A protein surface that mixes aromatic rings with long, positively charged side chains poses two chemical problems at once. The rings offer nonpolar area to cover, while the charges need either water or a polar partner. The site considered here, on a bacterial HxlR family transcriptional regulator, is such a surface, and its partner is a helical minibinder of 88 residues. All structures and binding outcomes are computed, and none has been tested experimentally.

The target sequence is MKGKRTNLDDAACAIARSLGVIGDWWSLLIIRDALAGKRRFGELQKSLGMAKNILSARLQKLVEHGILATAPASDGTAYKAYVLTPKGKKLYLVLVALWQWGEEFCFAPGELTYDMVDRQTQKPFQPLELRARDGGVRGPGDLWALPRRAPKARRGTSSRR

The starting binder is HLSLEEKLDIVMGAAYLAVMNNEPMEDFEPAYRDARRLISRYLGDDDLLDQLDRARAYVRAGDKKRAAETLDDLHDRVDAAAAEVERQ

Structure prediction before any mutation:
Amino acid sequence: MKGKRTNLDDAACAIARSLGVIGDWWSLLIIRDALAGKRRFGELQKSLGMAKNILSARLQKLVEHGILATAPASDGTAYKAYVLTPKGKKLYLVLVALWQWGEEFCFAPGELTYDMVDRQTQKPFQPLELRARDGGVRGPGDLWALPRRAPKARRGTSSRR
Amino acid sequence: HLSLEEKLDIVMGAAYLAVMNNEPMEDFEPAYRDARRLISRYLGDDDLLDQLDRARAYVRAGDKKRAAETLDDLHDRVDAAAAEVERQ
């Protein structure tokens, strides 16, 4: 059934390339736990309930793609720890979008047991919105992909090629 | 202020990871020694210690599959034992 892996790292689509890095069942959950401060293999395994062989392979993949790094030995731990890189931390809004969508559509009434809250106010965040440069909120019908001009070959902000 | 179960999760995870990453014996040994010390001191279960020592023997023999399987099974067993000790 799943004997081959599609190589999305070379796709022209930014979403497809992102899924080549984080598009498995576990990578975003690992990143969630890393944002929450879980660093060691055993902590991650206990929190996620993953088979150990699957977790070890996913951690290696996330390190290879620069999402995680191993912690230096001088941090006072005797064992390898995993920390988010600046690149990996930039995925936090992807997690927020998934969290909000999941709360709305994936829970029965009364099933929710956690709130994601702002540390400063301890209130839930407003729904994520897409804002145009004029400040106006945009919806799904407003998205359009245009070819990009080569930065050194031309001057301008758009390409018709 | 880690619980005994949490400490065991860390050391057993480190041992398993060393096996799965084909790390040299000297990178496996600290996790083994720490696991052995925790099991001996807080669980006092000779069968768990024997299983840990079998896993180490598989690592020395280069039998990655059996080492990983033995450590995985042992990890479940030590977690169960640690949870029981902490309820008392």

The site includes the target's helical residues Phe41, Lys46, Lys52, Asn53 and Ser56, its loop residues Arg40 and Tyr79, and Tyr82 on a strand. Each step alters the running best, initially the starting binder, and is compared with it. Changed residues always belong to the binder, and the residues they touch belong to the target.

The first step is Asp9Glu/Tyr16Phe, in helix 1. Asp9 forms a salt bridge with Lys46, while Tyr16 lies against Phe41, Lys52 and Asn53 and hydrogen-bonds to the Asn53 backbone. Predicted binding after these changes is essentially unchanged, and neither is kept. Glu9 trades the salt bridge for contact with Gly42, and Phe16 retains the packing without the hydrogen bond. The ring may matter more than its hydroxyl, although new contacts from the binder's Leu2 and Pro30 could offset the losses.

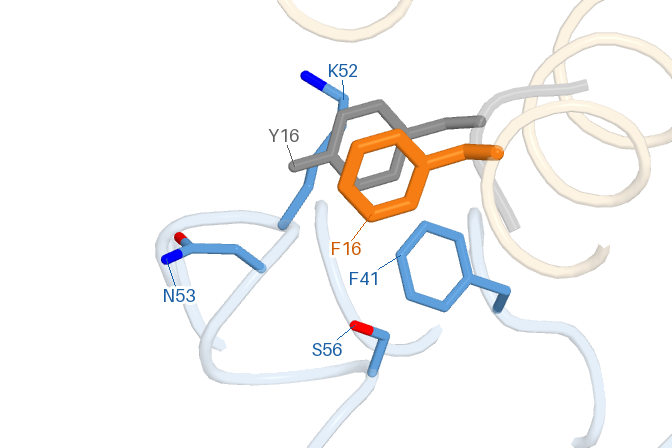
Tyr16Phe beside the target's Phe41, Lys52, Asn53 and Ser56, with the old side chain gray, the new one orange and target residues blue, as in all close-ups. The close-ups each come from a single predicted structure, whose polar contacts are dashed; a bond that most other predictions lack is treated as absent in the text.

Met20Leu/Glu23Tyr alters a helix 1 methionine resting on Asn53 and a loop glutamate paired with Lys80. The variant is predicted to be the weaker binder and is set aside. It has no reliable placement on the target, so its contacts cannot be read. Tyrosine cannot form the salt bridge and leucine is less pliable than methionine, and either could be responsible.

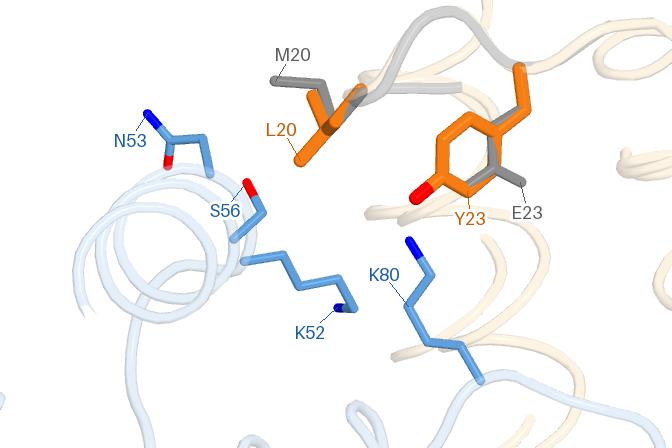
Met20Leu/Glu23Tyr overlaid on the earlier pose, with the target's Lys52, Asn53, Ser56 and Lys80.

Tyr16Pro/Leu17Val replaces the tyrosine together with its neighbor, which nestles against Phe41, Ser56 and Tyr82. Computed binding is down, and the pair is discarded. No dependable pose emerges. Proline removes the ring and tends to disrupt a helix, while valine shortens the reach toward the target's aromatic residues, so both plausibly contribute.

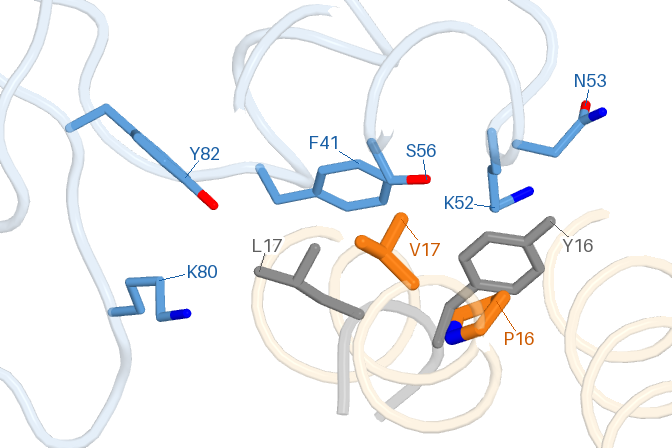
Tyr16Pro/Leu17Val overlaid on the earlier pose, with target residues including Phe41, Lys52, Asn53 and Tyr82.

Glu23Ile/Asp34Glu changes the partner of Lys80 and a helix 2 aspartate that hydrogen-bonds to Tyr79. Per the model, the pair probably impairs recognition of the target, and it is dropped. The binding mode is uncertain. Losing the charge at position 23 is a suspect shared with the earlier tyrosine variant, but the longer Glu34 might also misplace its carboxylate.

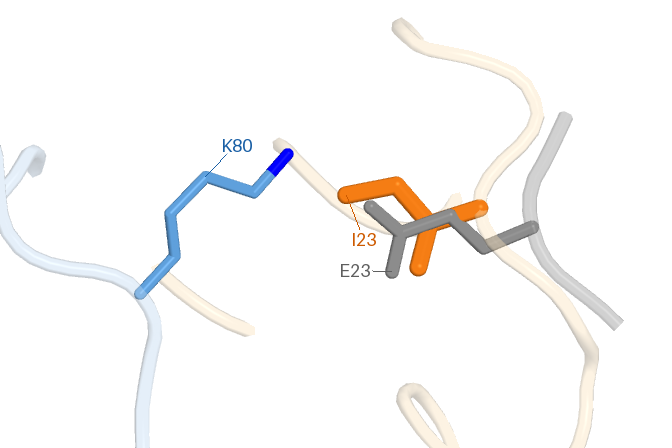
Glu23Ile overlaid on the earlier pose, with the target's Lys80.

Ala14Val enlarges a helix 1 residue that sits against Tyr79. So changed, the binder is expected to hold the target less strongly, and alanine stays. The complex cannot be modelled with confidence. The space beside the ring may fit little more than a methyl group, and valine is also the poorer helix former.

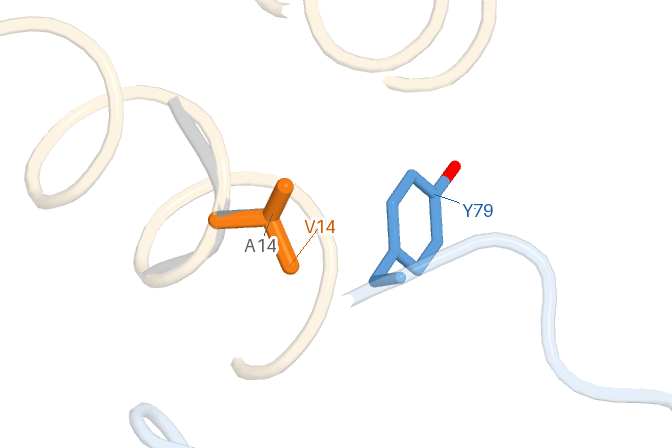
Ala14Val overlaid on the earlier pose, with the target's Tyr79.

Leu17Met/Asp72Thr alters the leucine touching Phe41, Ser56 and Tyr82 and a helix 4 aspartate salt-bridged to Lys52. The predicted result is no appreciable change, and the running best stands. Methionine could plausibly supply similar nonpolar bulk, but the variant's pose is too uncertain to show this or to establish that the salt bridge is dispensable.

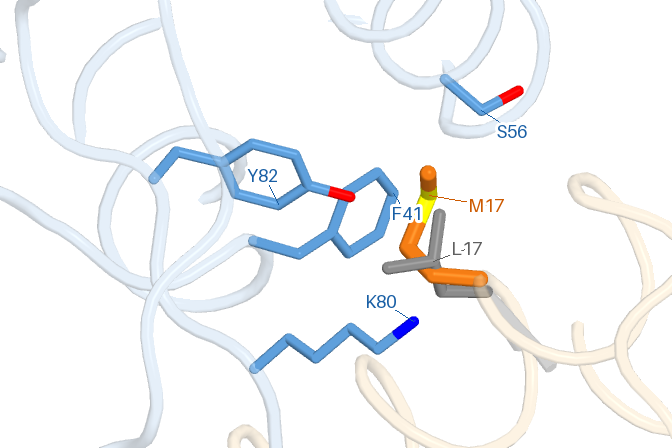
Leu17Met with the target's Phe41, Ser56, Lys80 and Tyr82.

Pro30Lys changes a helix 2 residue that only grazes Tyr79. Predicted binding is greatly improved, and this variant becomes the running best. Lys30 makes a backbone hydrogen bond to Tyr79, while on the binder's helix 4 Asp72 adds packing against Lys52 and Asp79 gains a salt bridge to Lys46. The new amino group has no evident partner, so removing proline may simply let the helices seat better. The hydrogen bond alone is an incomplete explanation, since Pro30 also makes one in the first step.

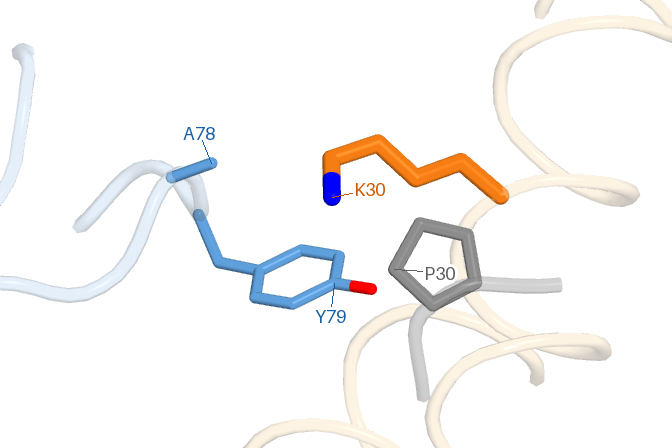
Pro30Lys with the target's Ala78 and Tyr79.

Asp9Glu/Leu17Lys, built on the Lys30 design, changes the aspartate paired with Lys46 and the leucine against Phe41, Ser56 and Tyr82. The variant is modelled as much the weaker binder and is not retained. No trustworthy pose is found. Since Glu9 is tolerated in the first step, suspicion falls on Lys17, which would bring a charge into a largely nonpolar contact.

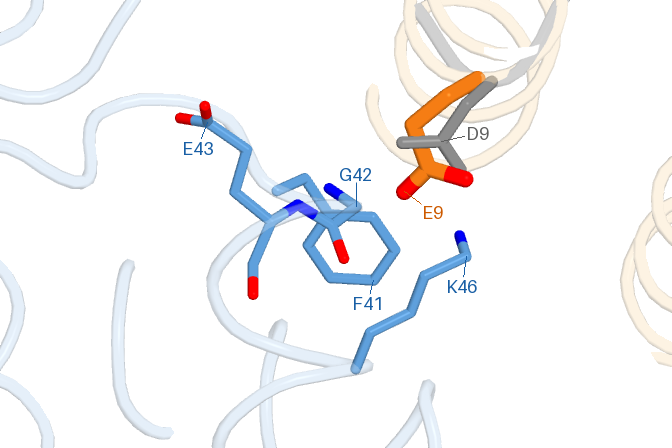
Asp9Glu overlaid on the earlier pose, with the target's Phe41, Gly42, Glu43 and Lys46.

Tyr16Asp acts alone on the ring that spans Phe41, Lys52 and Asn53. Computed binding is sharply down, and tyrosine remains. The variant lacks a well-defined placement. Although a carboxylate might seem suited to the nearby lysine, it probably cannot replace the broad surface of the ring.

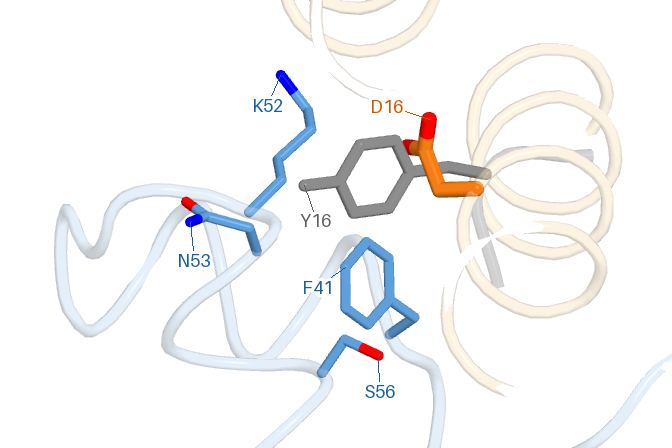
Tyr16Asp with the target's Phe41, Lys52, Asn53 and Ser56.

Arg66Ser changes a helix 4 residue with no persistent target contact. Per the model, it probably leaves recognition intact, and it is not carried forward. Serine likewise stays clear of the target, consistent with a position outside the interface.

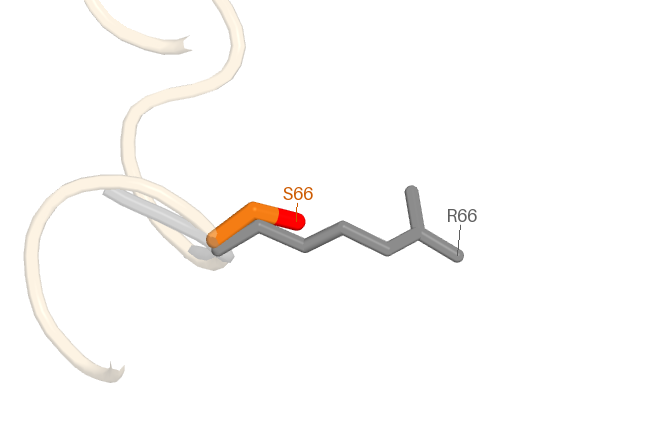
Arg66Ser, with no target residue near enough to be drawn.

Ser40Arg/His75Tyr combines a helix 2 serine that has no lasting target contact with a helix 4 histidine that leans on Lys52. With both changes the binder is expected to bind more strongly, and it becomes the running best. Tyr75 covers Phe41 as well as Lys52, the binder's Arg40 remains out of contact, and its Tyr16 stops packing against Asn53. The larger ring is the likelier source of the gain, though the two changes are not tested separately.

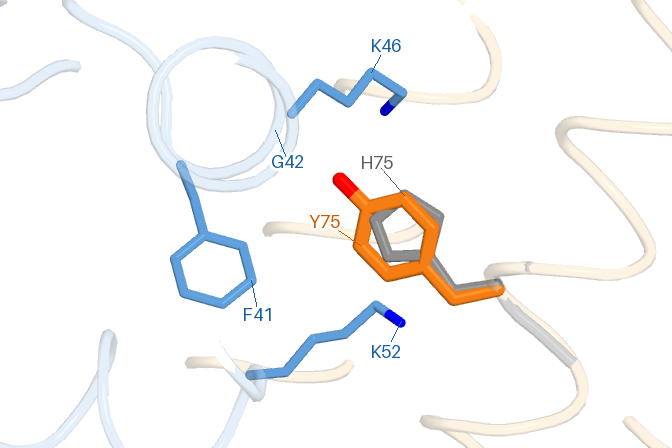
His75Tyr with the target's Phe41, Gly42, Lys46 and Lys52.

Tyr75Glu replaces this new contact with Phe41 and Lys52. The prediction is a large loss, and Tyr75 is kept. Glu75 touches Lys52 and forms a salt bridge with it, and the binder's Tyr16 regains Asn53, but position 75 no longer reaches Phe41. Covering that ring appears to be worth more than another charge pair.

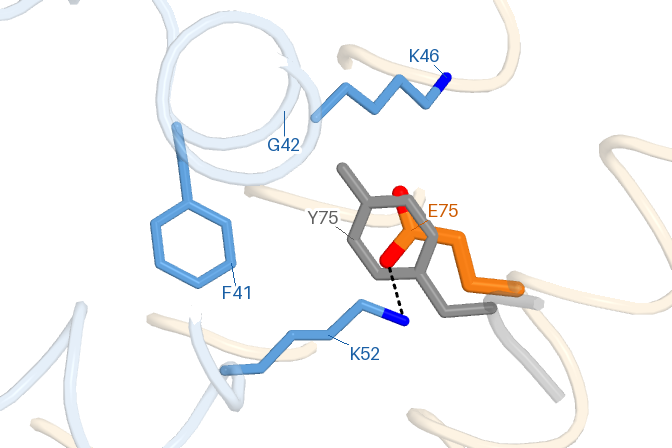
Tyr75Glu with the target's Phe41, Gly42, Lys46 and Lys52.

Ile10His alters a helix 1 residue packed against the target's Arg40 and Tyr79. Predicted binding is greatly reduced, and the change is rejected. His10 keeps both neighbors, and the binder gains contacts from Ala14 to Ala78 and from Lys30 to the Gly76 backbone. However, its Leu2 leaves the target's Asp75, its Val11 leaves Tyr79, and its Asp9 loses the bridge to Lys46. The flat, polar imidazole seems to shift how helix 1 sits.

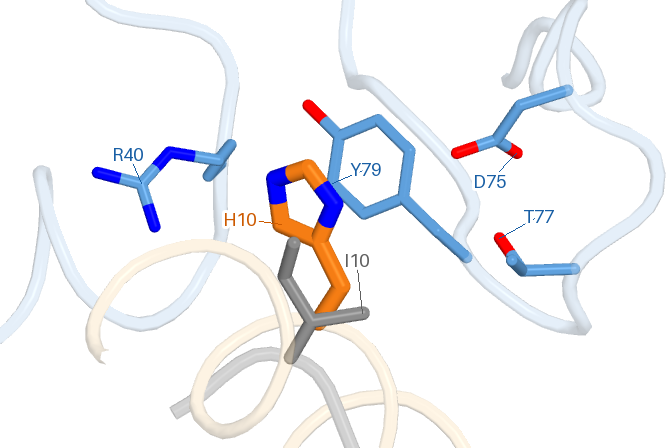
Ile10His with the target's Arg40, Asp75, Thr77 and Tyr79.

Leu17Phe/Asp72His changes the leucine contacting Phe41, Ser56 and Tyr82 and the aspartate that both touches and pairs with Lys52. This variant is predicted to be far weaker and is abandoned. Phe17 retains only Tyr82, and His72 touches Lys52 without a salt bridge. The binder's Leu2 and Ala31 also lose packing against the target's Asp75 and Tyr79, respectively. A rigid ring may fit poorly at position 17, but its cost cannot be separated from that of the lost charge.

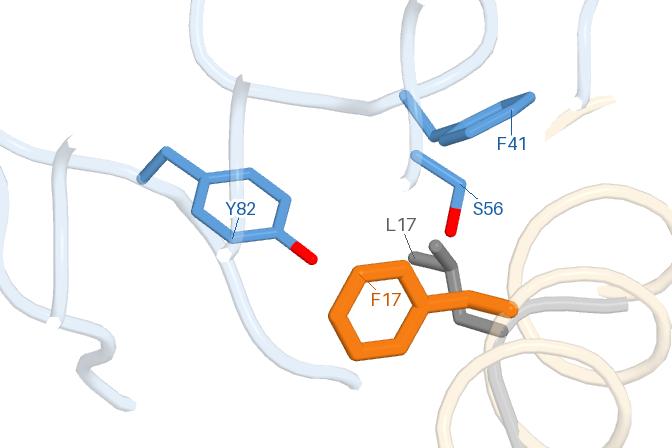
Leu17Phe with the target's Phe41, Ser56 and Tyr82.

Tyr16Gln/Tyr75Gly replaces both tyrosines that lie against Phe41 and Lys52, the first also bonded to the Asn53 backbone. Computed binding is steeply down, and neither change survives. The model finds no convincing pose. This patch would lose both covering rings, and glycine may additionally loosen helix 4.

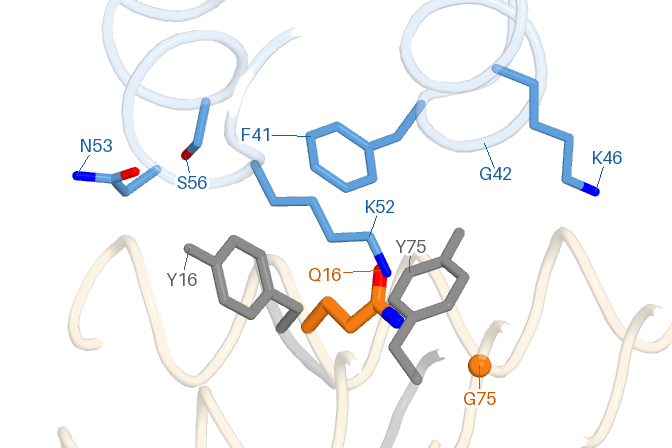
Tyr16Gln/Tyr75Gly with target residues including Phe41, Lys46, Lys52 and Asn53.

Ala31Val/Tyr75Asp alters a helix 2 alanine that touches Tyr79 and hydrogen-bonds to it through the backbone, along with the tyrosine on Phe41 and Lys52. Per the model, the pair probably impairs recognition severely, and the running best is retained. Val31 still touches Tyr79, but the backbone bonds from binder positions 30 and 31 disappear. The binder's Asp75 behaves like Glu75, pairing with Lys52 and giving up Phe41 as Tyr16 regains Asn53. Crowding at Tyr79 and exposure of Phe41 may both contribute.

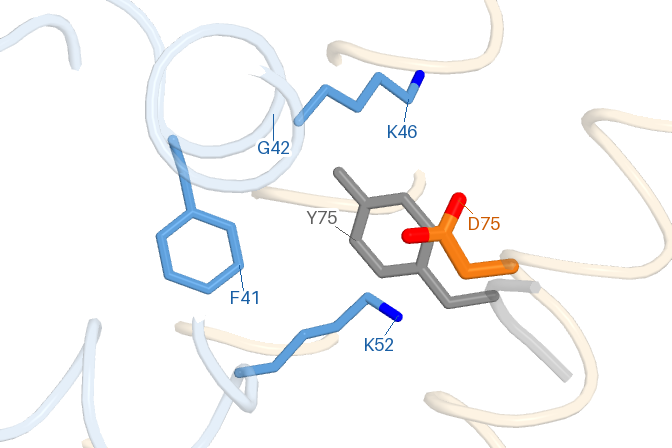
Tyr75Asp with the target's Phe41, Gly42, Lys46 and Lys52.

Tyr16Arg replaces the ring that rests on Phe41 and Lys52 and bonds to the Asn53 backbone. The resulting binder is expected to bind much less strongly, and the change is not adopted. Its position on the target is unresolved. Arginine would set a positive charge beside Lys52, but the similar result with aspartate suggests that loss of the ring is the common cause.

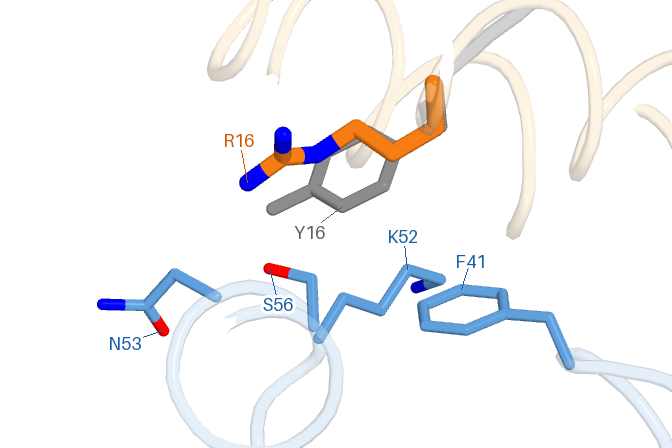
Tyr16Arg overlaid on the earlier pose, with the target's Phe41, Lys52, Asn53 and Ser56.

The best design overall carries Pro30Lys/Ser40Arg/His75Tyr. It has a confidently modelled interface and is predicted to bind far better than the starting binder.

Its sequence is HLSLEEKLDIVMGAAYLAVMNNEPMEDFEKAYRDARRLIRRYLGDDDLLDQLDRARAYVRAGDKKRAAETLDDLYDRVDAAAAEVERQ

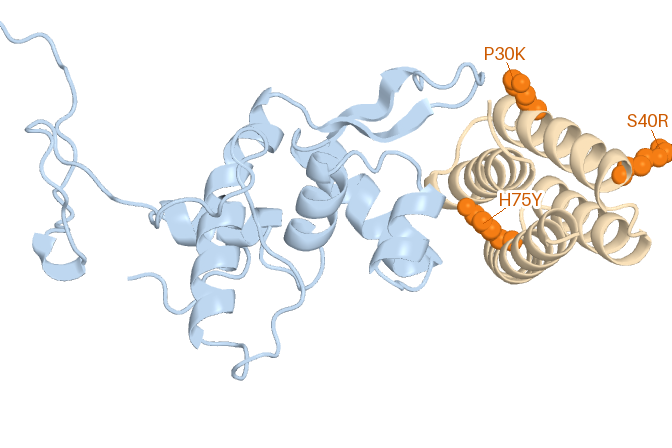
The final complex, with the target pale blue, the binder pale orange and side chains that differ from the start as orange spheres.

The predictions favor a binder that covers two aromatic regions of this target. Around the target's Phe41 and Lys52, they favor rings at binder positions 16 and 75, tyrosine in the best design, with a medium-sized nonpolar residue such as leucine at 17 reaching Ser56 and Tyr82. Around the target's Tyr79, they favor close packing by the binder's Ile10, Val11, Ala14 and Ala31, a hydrogen bond from Asp34, and lysine over proline at 30. The binder's Asp9 and Asp79 pair with Lys46, and its Asp72 and Asp76 with Lys52, although none is tested alone. Met20 and Glu23 are best retained on similarly indirect evidence. The predictions argue against branching at position 14, histidine at 10 and, less certainly, lysine or phenylalanine at 17. Most consistently, they disfavor exchanging either ring over Phe41 for a charged side chain, even one that gains a salt bridge.